The target is PqqD, a small peptide chaperone from Lysobacter that takes part in making the cofactor pyrroloquinoline quinone. The binder is a nanobody, which reaches its target mostly through three loops, CDR1, CDR2 and CDR3.

The site poses a chemical problem. Two target helices and a neighbouring strand offer an oily surface: I36, I41, V45, L80, V83 and L84. Acids sit around it: E37, D39, D40, D76 and E79. Oily side chains want to be buried away from water, while acids want hydrogen bonds or positive charge. How can one small set of loops satisfy both?

Structures and outcomes alike are computed here, and no experiment has confirmed any of them.

Target sequence: MATLTPSSVLRLASGVRLCRDVVRGQWVLLAPERVIELDDIAYEVLARLDGQGDINSLVALLSRDFQADPSQISDDVMELLDVLHGKQLLCK

Starting binder sequence: EVQLQASGGGLVQAGGSLRLSCAASRSIFALGTRGWYRQAPGKQRELVASIFGGRRTNYPDSVKGRFAISRDNAENTVYLQMNSLKPEDTAVYYCNTRDWFGKEFWGQGTQVTVSS

Modelled complex:
């Protein structure tokens, strides 16, 4: 399984989308035969995936928008993306 | 799994202040949601402060302006500063955090008692 790097460019896999579950008041990833519950901060990360910028640029956007040091969040962001990529919910 | 340890409760006179601490057993996601909740006898647990994305805070009207949540990511600790305490603030106070997928982790409670 290929490991993500900071220069990887990612998007949601075909048939996967972010949705608001209004009944439960939470964001989810909808995929064929799967629903993945998301904390609000996971939504904020995934909403910034545009298939154009790499993970470095994603971390920079998050750092700016949430006024956090990139070094404090990069490993955590990488962990989320690696889990979802391993579940085939993201693609390059 | 992360373990949370809440401390700092005690007995205080009305109008007084307390600072609660919630230490995590290991580093937790820096932008993750943390919260303080309280539960008085016979009442439902209610949110009293949350912090999201490092600095976005939320408070119910009952404590707004008197309570302040903050975090120190280097120490894996979340704080609740409680000022102008009232007898109705008497409750067991709990802290929590959430992972990427909304799973909640709760600390043991700390008792706060505000006397008249």
């Amino acid at each position: 399984m290929a490991t993500l790097t900071p220069s990887s460019v990612l998007r949601l896999a075909s048939g996967v989308r972010l949705c608001r579950d209004v009944v439960r008041g939470q964001w989810v990833l909808l995929a064929p035969e799967r629903v993945i519950e998301l904390d609000d901060i996971a939504y904020e990360v995934l909403a910034r995936l545009d298939g154009q910028g790499d993970i470095n640029s994603l971390v920079a956007l998050l750092s700016r928008d949430f006024q956090a040091d990139p070094s404090q969040i990069s490993d955590d962001v990488m962990e989320l993306l690696d889990v979802l990529h391993g579940k085939q919910l993201l693609c390059k | 799994e992360v373990q949370l340890q809440a401390s700092g409760g005690g007995l205080v006179q009305a109008g007084g202040s307390l600072r609660l601490s919630c230490a995590a057993s290991r580093s937790i996601f820096a932008l993750g949601t943390r919260g303080w909740y309280r539960q008085a006898p016979g009442k439902q647990r209610e949110l009293v402060a949350s912090i999201f994305g490092g600095r976005r805070t939320n408070y119910p009207d009952s404590v707004k302006g008197r309570f302040a949540i903050s975090r120190d990511n280097a120490e894996n600790t979340v704080y609740l500063q409680m000022n102008s305490l009232k007898p109705e603030d008497t409750a067991v106070y709990y802290c929590n955090t959430r992972d990427w997928f909304g799973k909640e982790f709760w600390g043991q409670g700390t008792q706060v008692t505000v006397s008249s």

Residues are numbered sequentially along each chain, not by an antibody scheme. Each step is compared with the running best, which at first is the starting binder.

## Step 1: F101L

In the binder's CDR3, what happens if F101 trades its aromatic ring for leucine's smaller, branched chain?

Prediction: F101L is expected to hurt badly, so the running best keeps F101. That phenylalanine lies against the target's I36, L38, L80, V83 and L84. With leucine, the model no longer settles on a reliable placement of the binder. Leucine is oily too, so the likely shortfall is size: it has less surface to cover that patch.

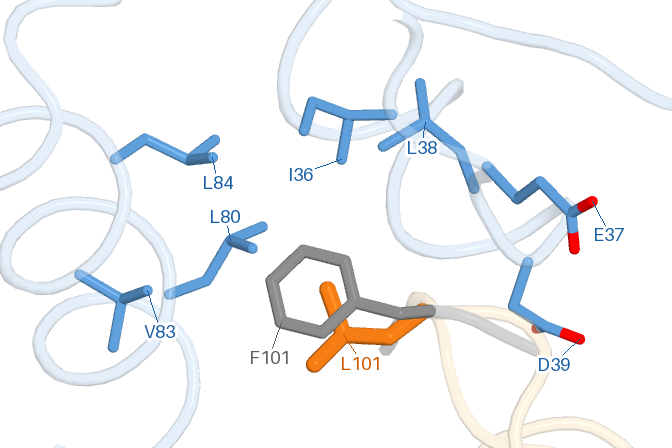
Close-up of F101L, with the variant laid onto the earlier design's pose: the old side chain is gray, the new one orange, and target residues including I36, L38, L80, V83 and L84 are blue. Throughout, dashed lines are the polar contacts of just the one model drawn; the text follows the consensus of the predictions, so the two can differ.

## Step 2: G102K

Next door, G102 has no side chain at all. What does a long, positively charged lysine do there?

Prediction: G102K is expected to hurt, plainly though not drastically, and G102 stays. The glycine makes only slight contact with the target's L38 and D39. The lysine touches both more fully and adds a hydrogen bond to the target's Q26, but the binder's R98 loses its contact with D39. More contacts do not bring a better result here; perhaps the long side chain is too bulky for this spot.

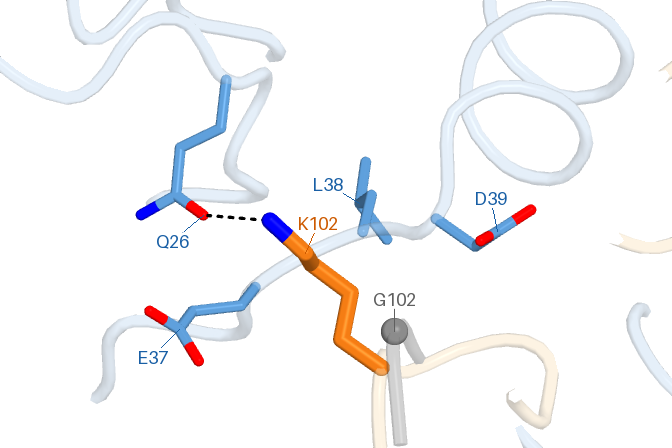
Close-up of G102K beside the target's Q26, E37, L38 and D39.

## Step 3: R98W

Also in CDR3, how does the design respond when R98 swaps its positive charge for tryptophan's broad, neutral ring system?

Prediction: a large loss is expected from R98W, and R98 is kept. The arginine rests against the target's D39, whereas the tryptophan scarcely reaches it. Over in CDR2, the binder's R56 also lets go of the target's F66. A plausible reason is charge: tryptophan cannot offer the acid D39 a positive partner.

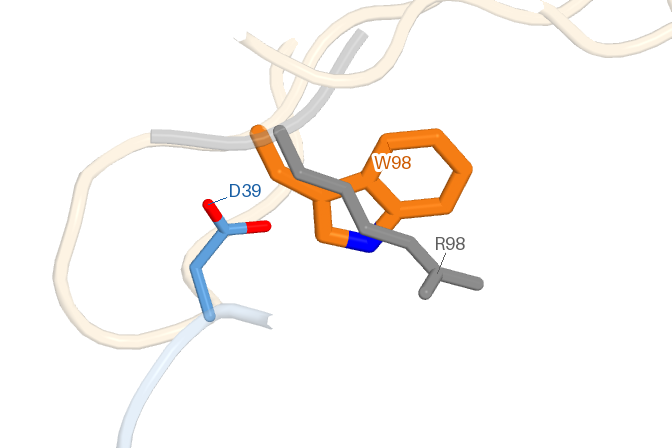
Close-up of R98W beside the target's D39.

## Step 4: D99N + F101E + G102Y

Three neighbouring CDR3 residues change together: D99 loses its charge, F101 becomes an acid, and G102 gains a large aromatic ring. What is the combined effect?

Prediction: the trio is expected to hurt badly, and none of it is carried forward. In the running best, F101 covers the oily patch from I36 to L84, while D99 and G102 make only light contact with the target. The triple variant has no dependable predicted pose. Placing glutamate's negative charge against oily residues is a likely cost, but the three substitutions are not separated.

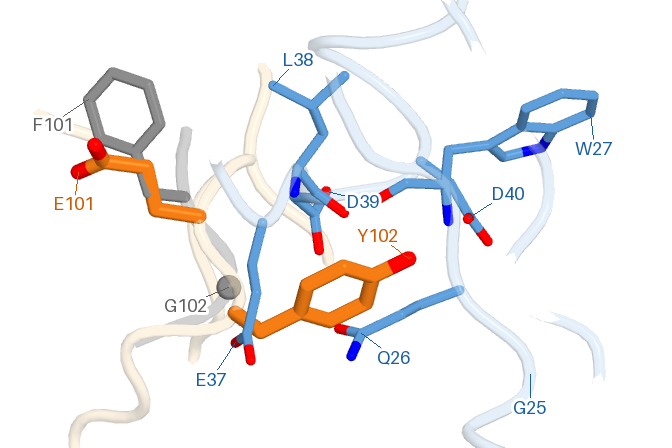
Close-up of F101E and G102Y, laid onto the earlier design's pose, near target residues including E37, L38, D39 and D40.

## Step 5: G32S

In CDR1, what does a small hydroxyl-bearing side chain do in place of G32?

Prediction: G32S is expected to help, by a plain margin, and S32 joins the running best. The contacts do not explain why. G32 only grazes the target's I41, and S32 has no lasting contact with the target at all. Any benefit may come from within the binder, but nothing here shows that.

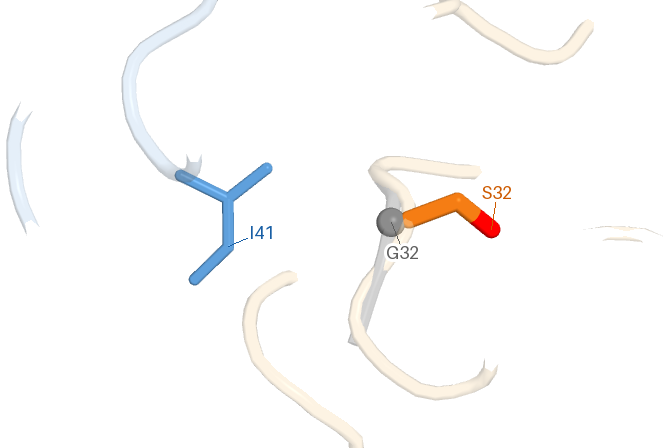
Close-up of G32S near the target's I41.

## Step 6: I28Q + A30R + W100N

Two CDR1 residues become more polar, and CDR3's W100 shrinks to asparagine. How does the set fare?

Prediction: together they are expected to hurt badly, and the running best is unchanged. W100 covers the target's I41, A42, V45, D76 and L80, and its backbone pairs with that of D39. A30 contributes a backbone hydrogen bond to D76, while I28 has no steady target contact. No trustworthy pose emerges for the variant. Losing the tryptophan's oily surface could be responsible, though this set cannot prove it.

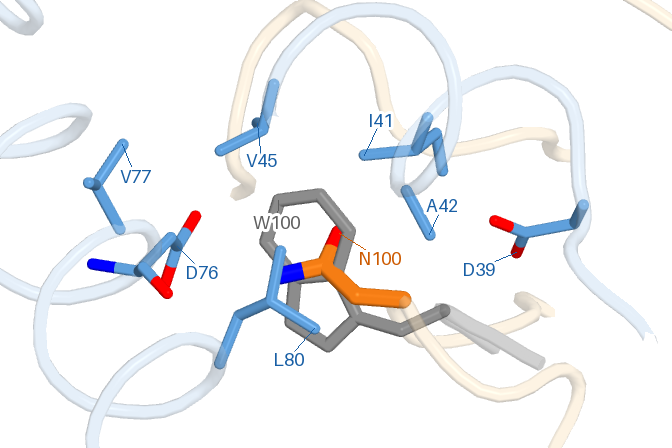
Close-up of W100N, from the three-substitution variant, near target residues including D39, I41, V45 and L80.

## Step 7: W100N

What if W100N is made alone?

Prediction: by itself, W100N is still expected to hurt badly, so W100 remains. The tryptophan's contacts are those just described, and once more the predicted pose is unreliable. In this background, then, the substitution is damaging without any help from I28Q or A30R. Asparagine is probably too small and polar to cover the same oily surface unaided.

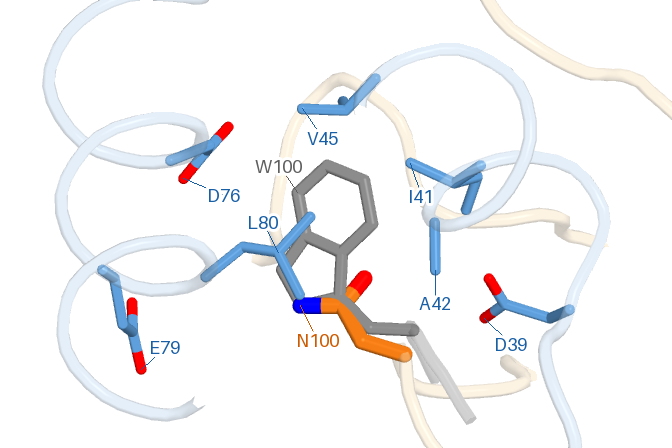
Close-up of W100N as a single substitution, near target residues including D39, I41, A42, V45 and L80.

## Step 8: A30G + T33M + R55Q

Now A30 and T33 in CDR1 and R55 in CDR2 change at once, to glycine, methionine and glutamine. What follows?

Prediction: a severe loss is expected, and all three are dropped. G30 keeps the backbone hydrogen bond to the target's D76. But T33's hydrogen bond to D39 disappears, with M33 making only faint contact, and Q55 loses R55's hold on Q67. The binder's R26 gains a salt bridge with E79 and S27 a hydrogen bond to D76, yet these do not compensate. Methionine's oily side chain is a likely poor match for D39, although the substitutions are not isolated.

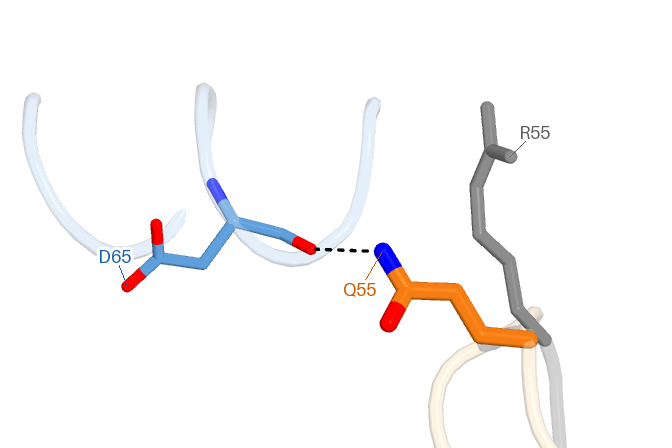
Close-up of R55Q near the target's D65, with the old binder laid onto the new pose.

## Step 9: A30R + W100N + G102A

A30R and W100N return together, this time with G102A and without I28Q. Does the company matter?

Prediction: this combination is expected to help plainly, and all three substitutions enter the running best. R30 keeps the backbone hydrogen bond to the target's D76, adds a salt bridge with it, and hydrogen-bonds to the backbone of Q72. N100 retains the backbone pairing with D39 and adds a side-chain hydrogen bond, touching only A42 and L80 besides. A102 meets E37. There are losses as well: T33 and R98 release D39, and F101 releases L38. The new positive charge beside D76 probably helps, but credit belongs to the set.

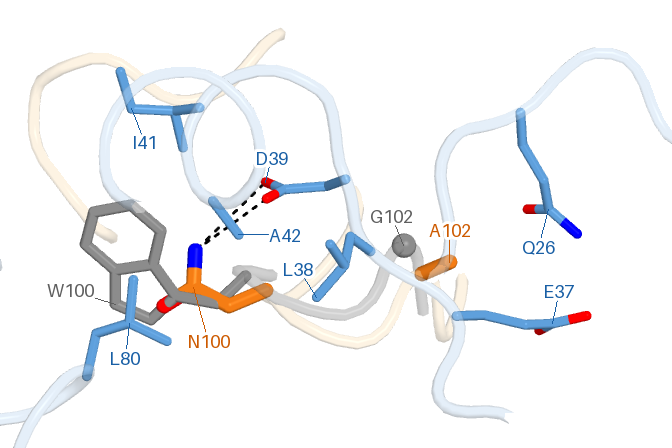
Close-up of W100N and G102A near target residues including E37, D39, A42 and L80.

## Step 10: G54D

In CDR2, what does a negatively charged aspartate do in place of G54?

Prediction: G54D is expected to bring another plain gain, and D54 is carried forward. G54 had no steady target contact; D54 lies against the target's F66. Elsewhere, R26 forms a salt bridge with E79, L31 reaches A68, and T33 hydrogen-bonds to D40, while F52 gives up D40, I41 and F66. The gain may owe more to these new polar contacts than to D54 itself.

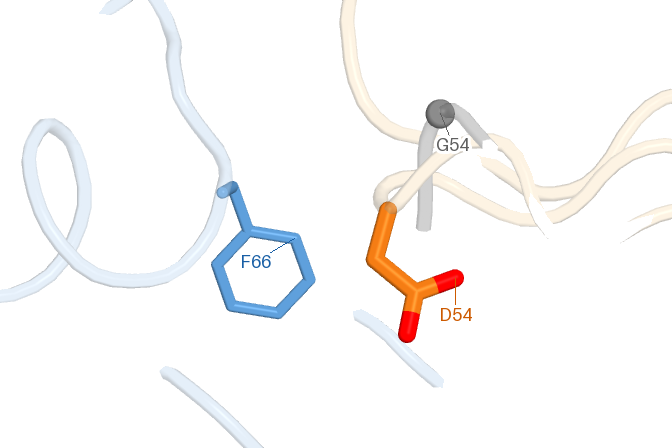
Close-up of G54D near the target's F66, with the old binder laid onto the new pose.

## Step 11: R30Y

Can tyrosine, which is aromatic and polar but uncharged, stand in for the arginine at CDR1 position 30?

Prediction: R30Y is expected to hurt badly, so R30 stays. Y30 still hydrogen-bonds to the target's Q72, adds contact with I73, and keeps the backbone hydrogen bond to D76. Yet R26 loses its salt bridge with E79, L31 leaves A68, and T33 gives up D40 for a backbone bond to D39. Loss of positive charge close to D76 is a likely factor.

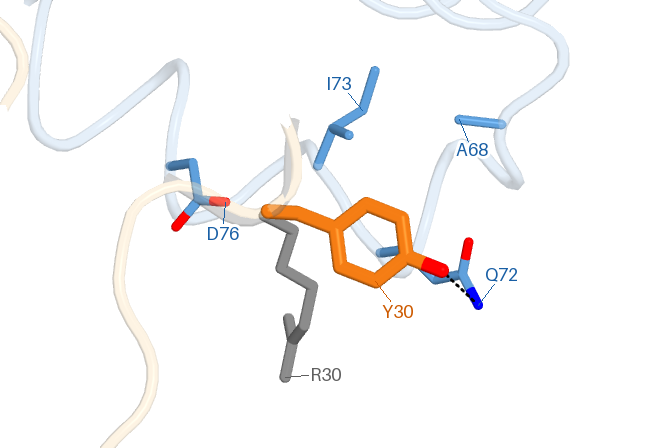
Close-up of R30Y near the target's A68, Q72, I73 and D76.

## Step 12: N100H

Histidine is polar like asparagine, but larger and ring-shaped. How does it do at CDR3 position 100?

Prediction: a large loss is expected from N100H, and N100 is retained. The asparagine hydrogen-bonds to the target's D39 through both backbone and side chain, and touches A42 and L80. With histidine, no convincing pose is predicted. Since both residues are polar, the extra size is a reasonable suspect.

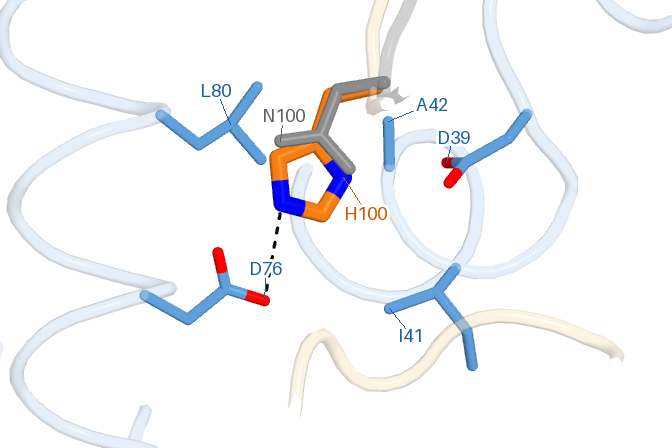
Close-up of N100H near the target's D39, I41, A42, D76 and L80.

## Step 13: F29Y + D99V + A102N

F29 in CDR1 gains a hydroxyl, while D99 and A102 in CDR3 become valine and asparagine. What is the joint effect?

Prediction: this trio is expected to hurt badly and is set aside. F29 nestles among the target's I41, V45, D76 and V77; D99 only brushes D39, and A102 meets E37. The variant's placement cannot be relied on. Tyrosine's polar hydroxyl may suit the oily neighbours poorly, but the blame cannot be divided.

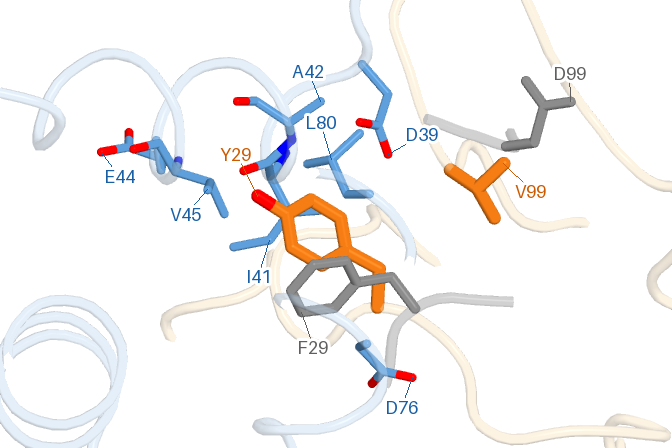
Close-up of F29Y and D99V, laid onto the earlier design's pose, near target residues including D39, I41, V45 and L80.

## Step 14: N100W

The original tryptophan returns to position 100, now among different neighbours. How does it fit?

Prediction: N100W is expected to hurt badly, so N100 stays. W100 regains I41, A42, V45, D76 and L80 on the target and keeps the backbone pairing with D39. In exchange, the side-chain hydrogen bond to D39 is lost, F29 leaves V45 and V77, and R26 loses E79. The bulky ring probably competes with F29 for the same oily surface.

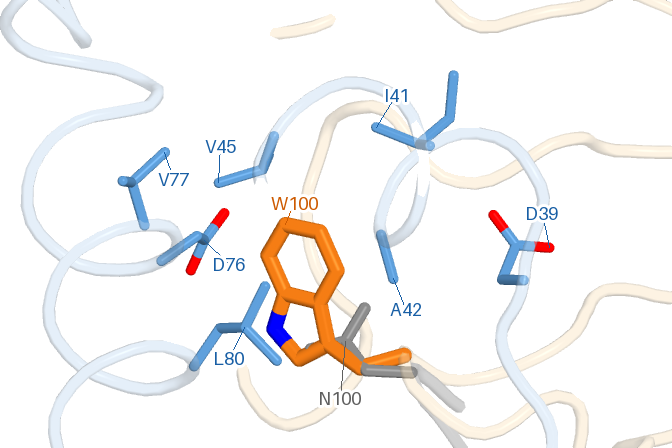
Close-up of N100W near target residues including D39, I41, V45, V77 and L80.

## Step 15: S32Y + F52W + A102R

One residue in each loop grows: S32, F52 and A102 become tyrosine, tryptophan and arginine. Is there room?

Prediction: the set is expected to hurt badly, and the running best stands. S32 and F52 make only light contact with the target, and A102 touches E37. The enlarged version yields no reliable pose, even though arginine's charge could in principle suit E37. Crowding is the simplest guess, with no way to say which residue causes it.

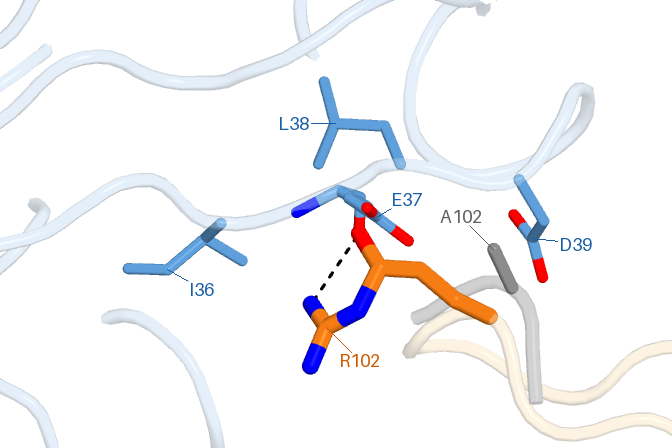
Close-up of A102R near the target's I36, E37, L38 and D39.

## Step 16: F29Y + D99N + A102M

F29Y appears again, now beside D99N and A102M. What does this version do?

Prediction: it too is expected to hurt badly, and nothing is carried forward. The running best has F29 against I41, V45, D76 and V77, D99 just grazing D39, and A102 on E37; the variant has no dependable pose. F29Y's added polarity is again a suspect, but it has never been tested alone.

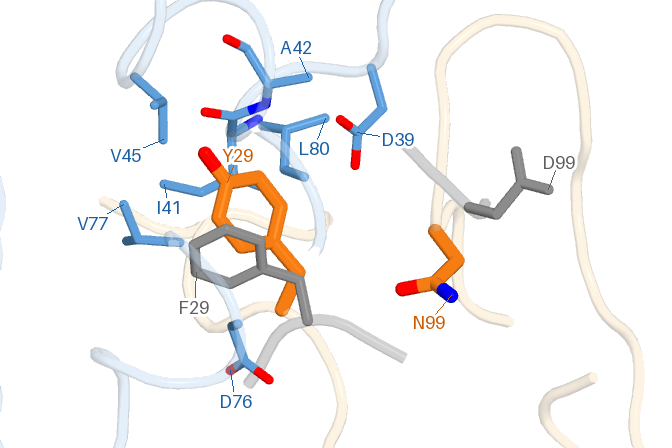
Close-up of F29Y and D99N, laid onto the earlier design's pose, near target residues including D39, I41, V45 and V77.

## What this target wants

The overall best is the design reached at step 10, carrying A30R, G32S, G54D, W100N and G102A. It is predicted to be far better than the starting binder.

Final binder sequence: EVQLQASGGGLVQAGGSLRLSCAASRSIFRLSTRGWYRQAPGKQRELVASIFGDRRTNYPDSVKGRFAISRDNAENTVYLQMNSLKPEDTAVYYCNTRDNFAKEFWGQGTQVTVSS

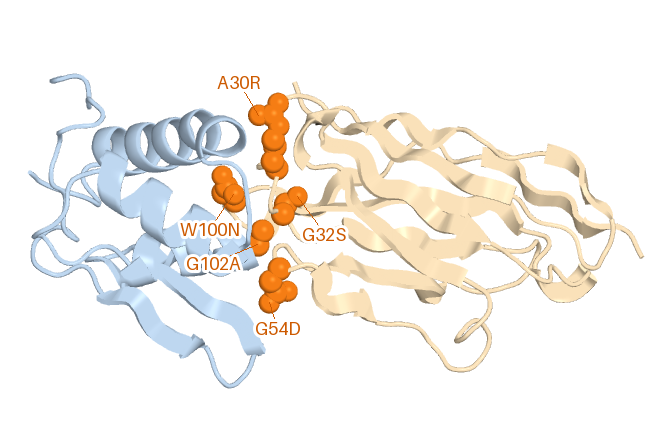
The whole final complex, with the target in pale blue, the binder in pale orange, and the side chains that differ from the start shown as orange spheres.

The predictions favor a binder that covers the oil and answers the acids with separate residues. Position 101 carries the oily patch of I36, L80, V83 and L84 and wants a full aromatic ring: leucine alone is expected to fail, and glutamate fared badly in company. F29 covers I41, V45 and V77, and is best left as phenylalanine, though tyrosine was tried only alongside other substitutions.

Position 30 favors arginine, close to D76 and Q72, over tyrosine. Position 100 depends on its surroundings. Tryptophan serves the early design, but once R30 and A102 are present, the smaller asparagine, bonded to D39, is preferred to histidine or tryptophan. R98 is better kept than turned into tryptophan, at least in the starting binder.

At position 102, small looks safer: lysine alone is expected to hurt, alanine came in with a helpful set, and larger residues appeared only in sets that failed. S32 and D54 are both favored, though their own contacts do not say why. The broad cautions are to avoid bulk where the fit is close, to avoid negative charge against the oily patch, and not to judge a substitution by its number of contacts alone.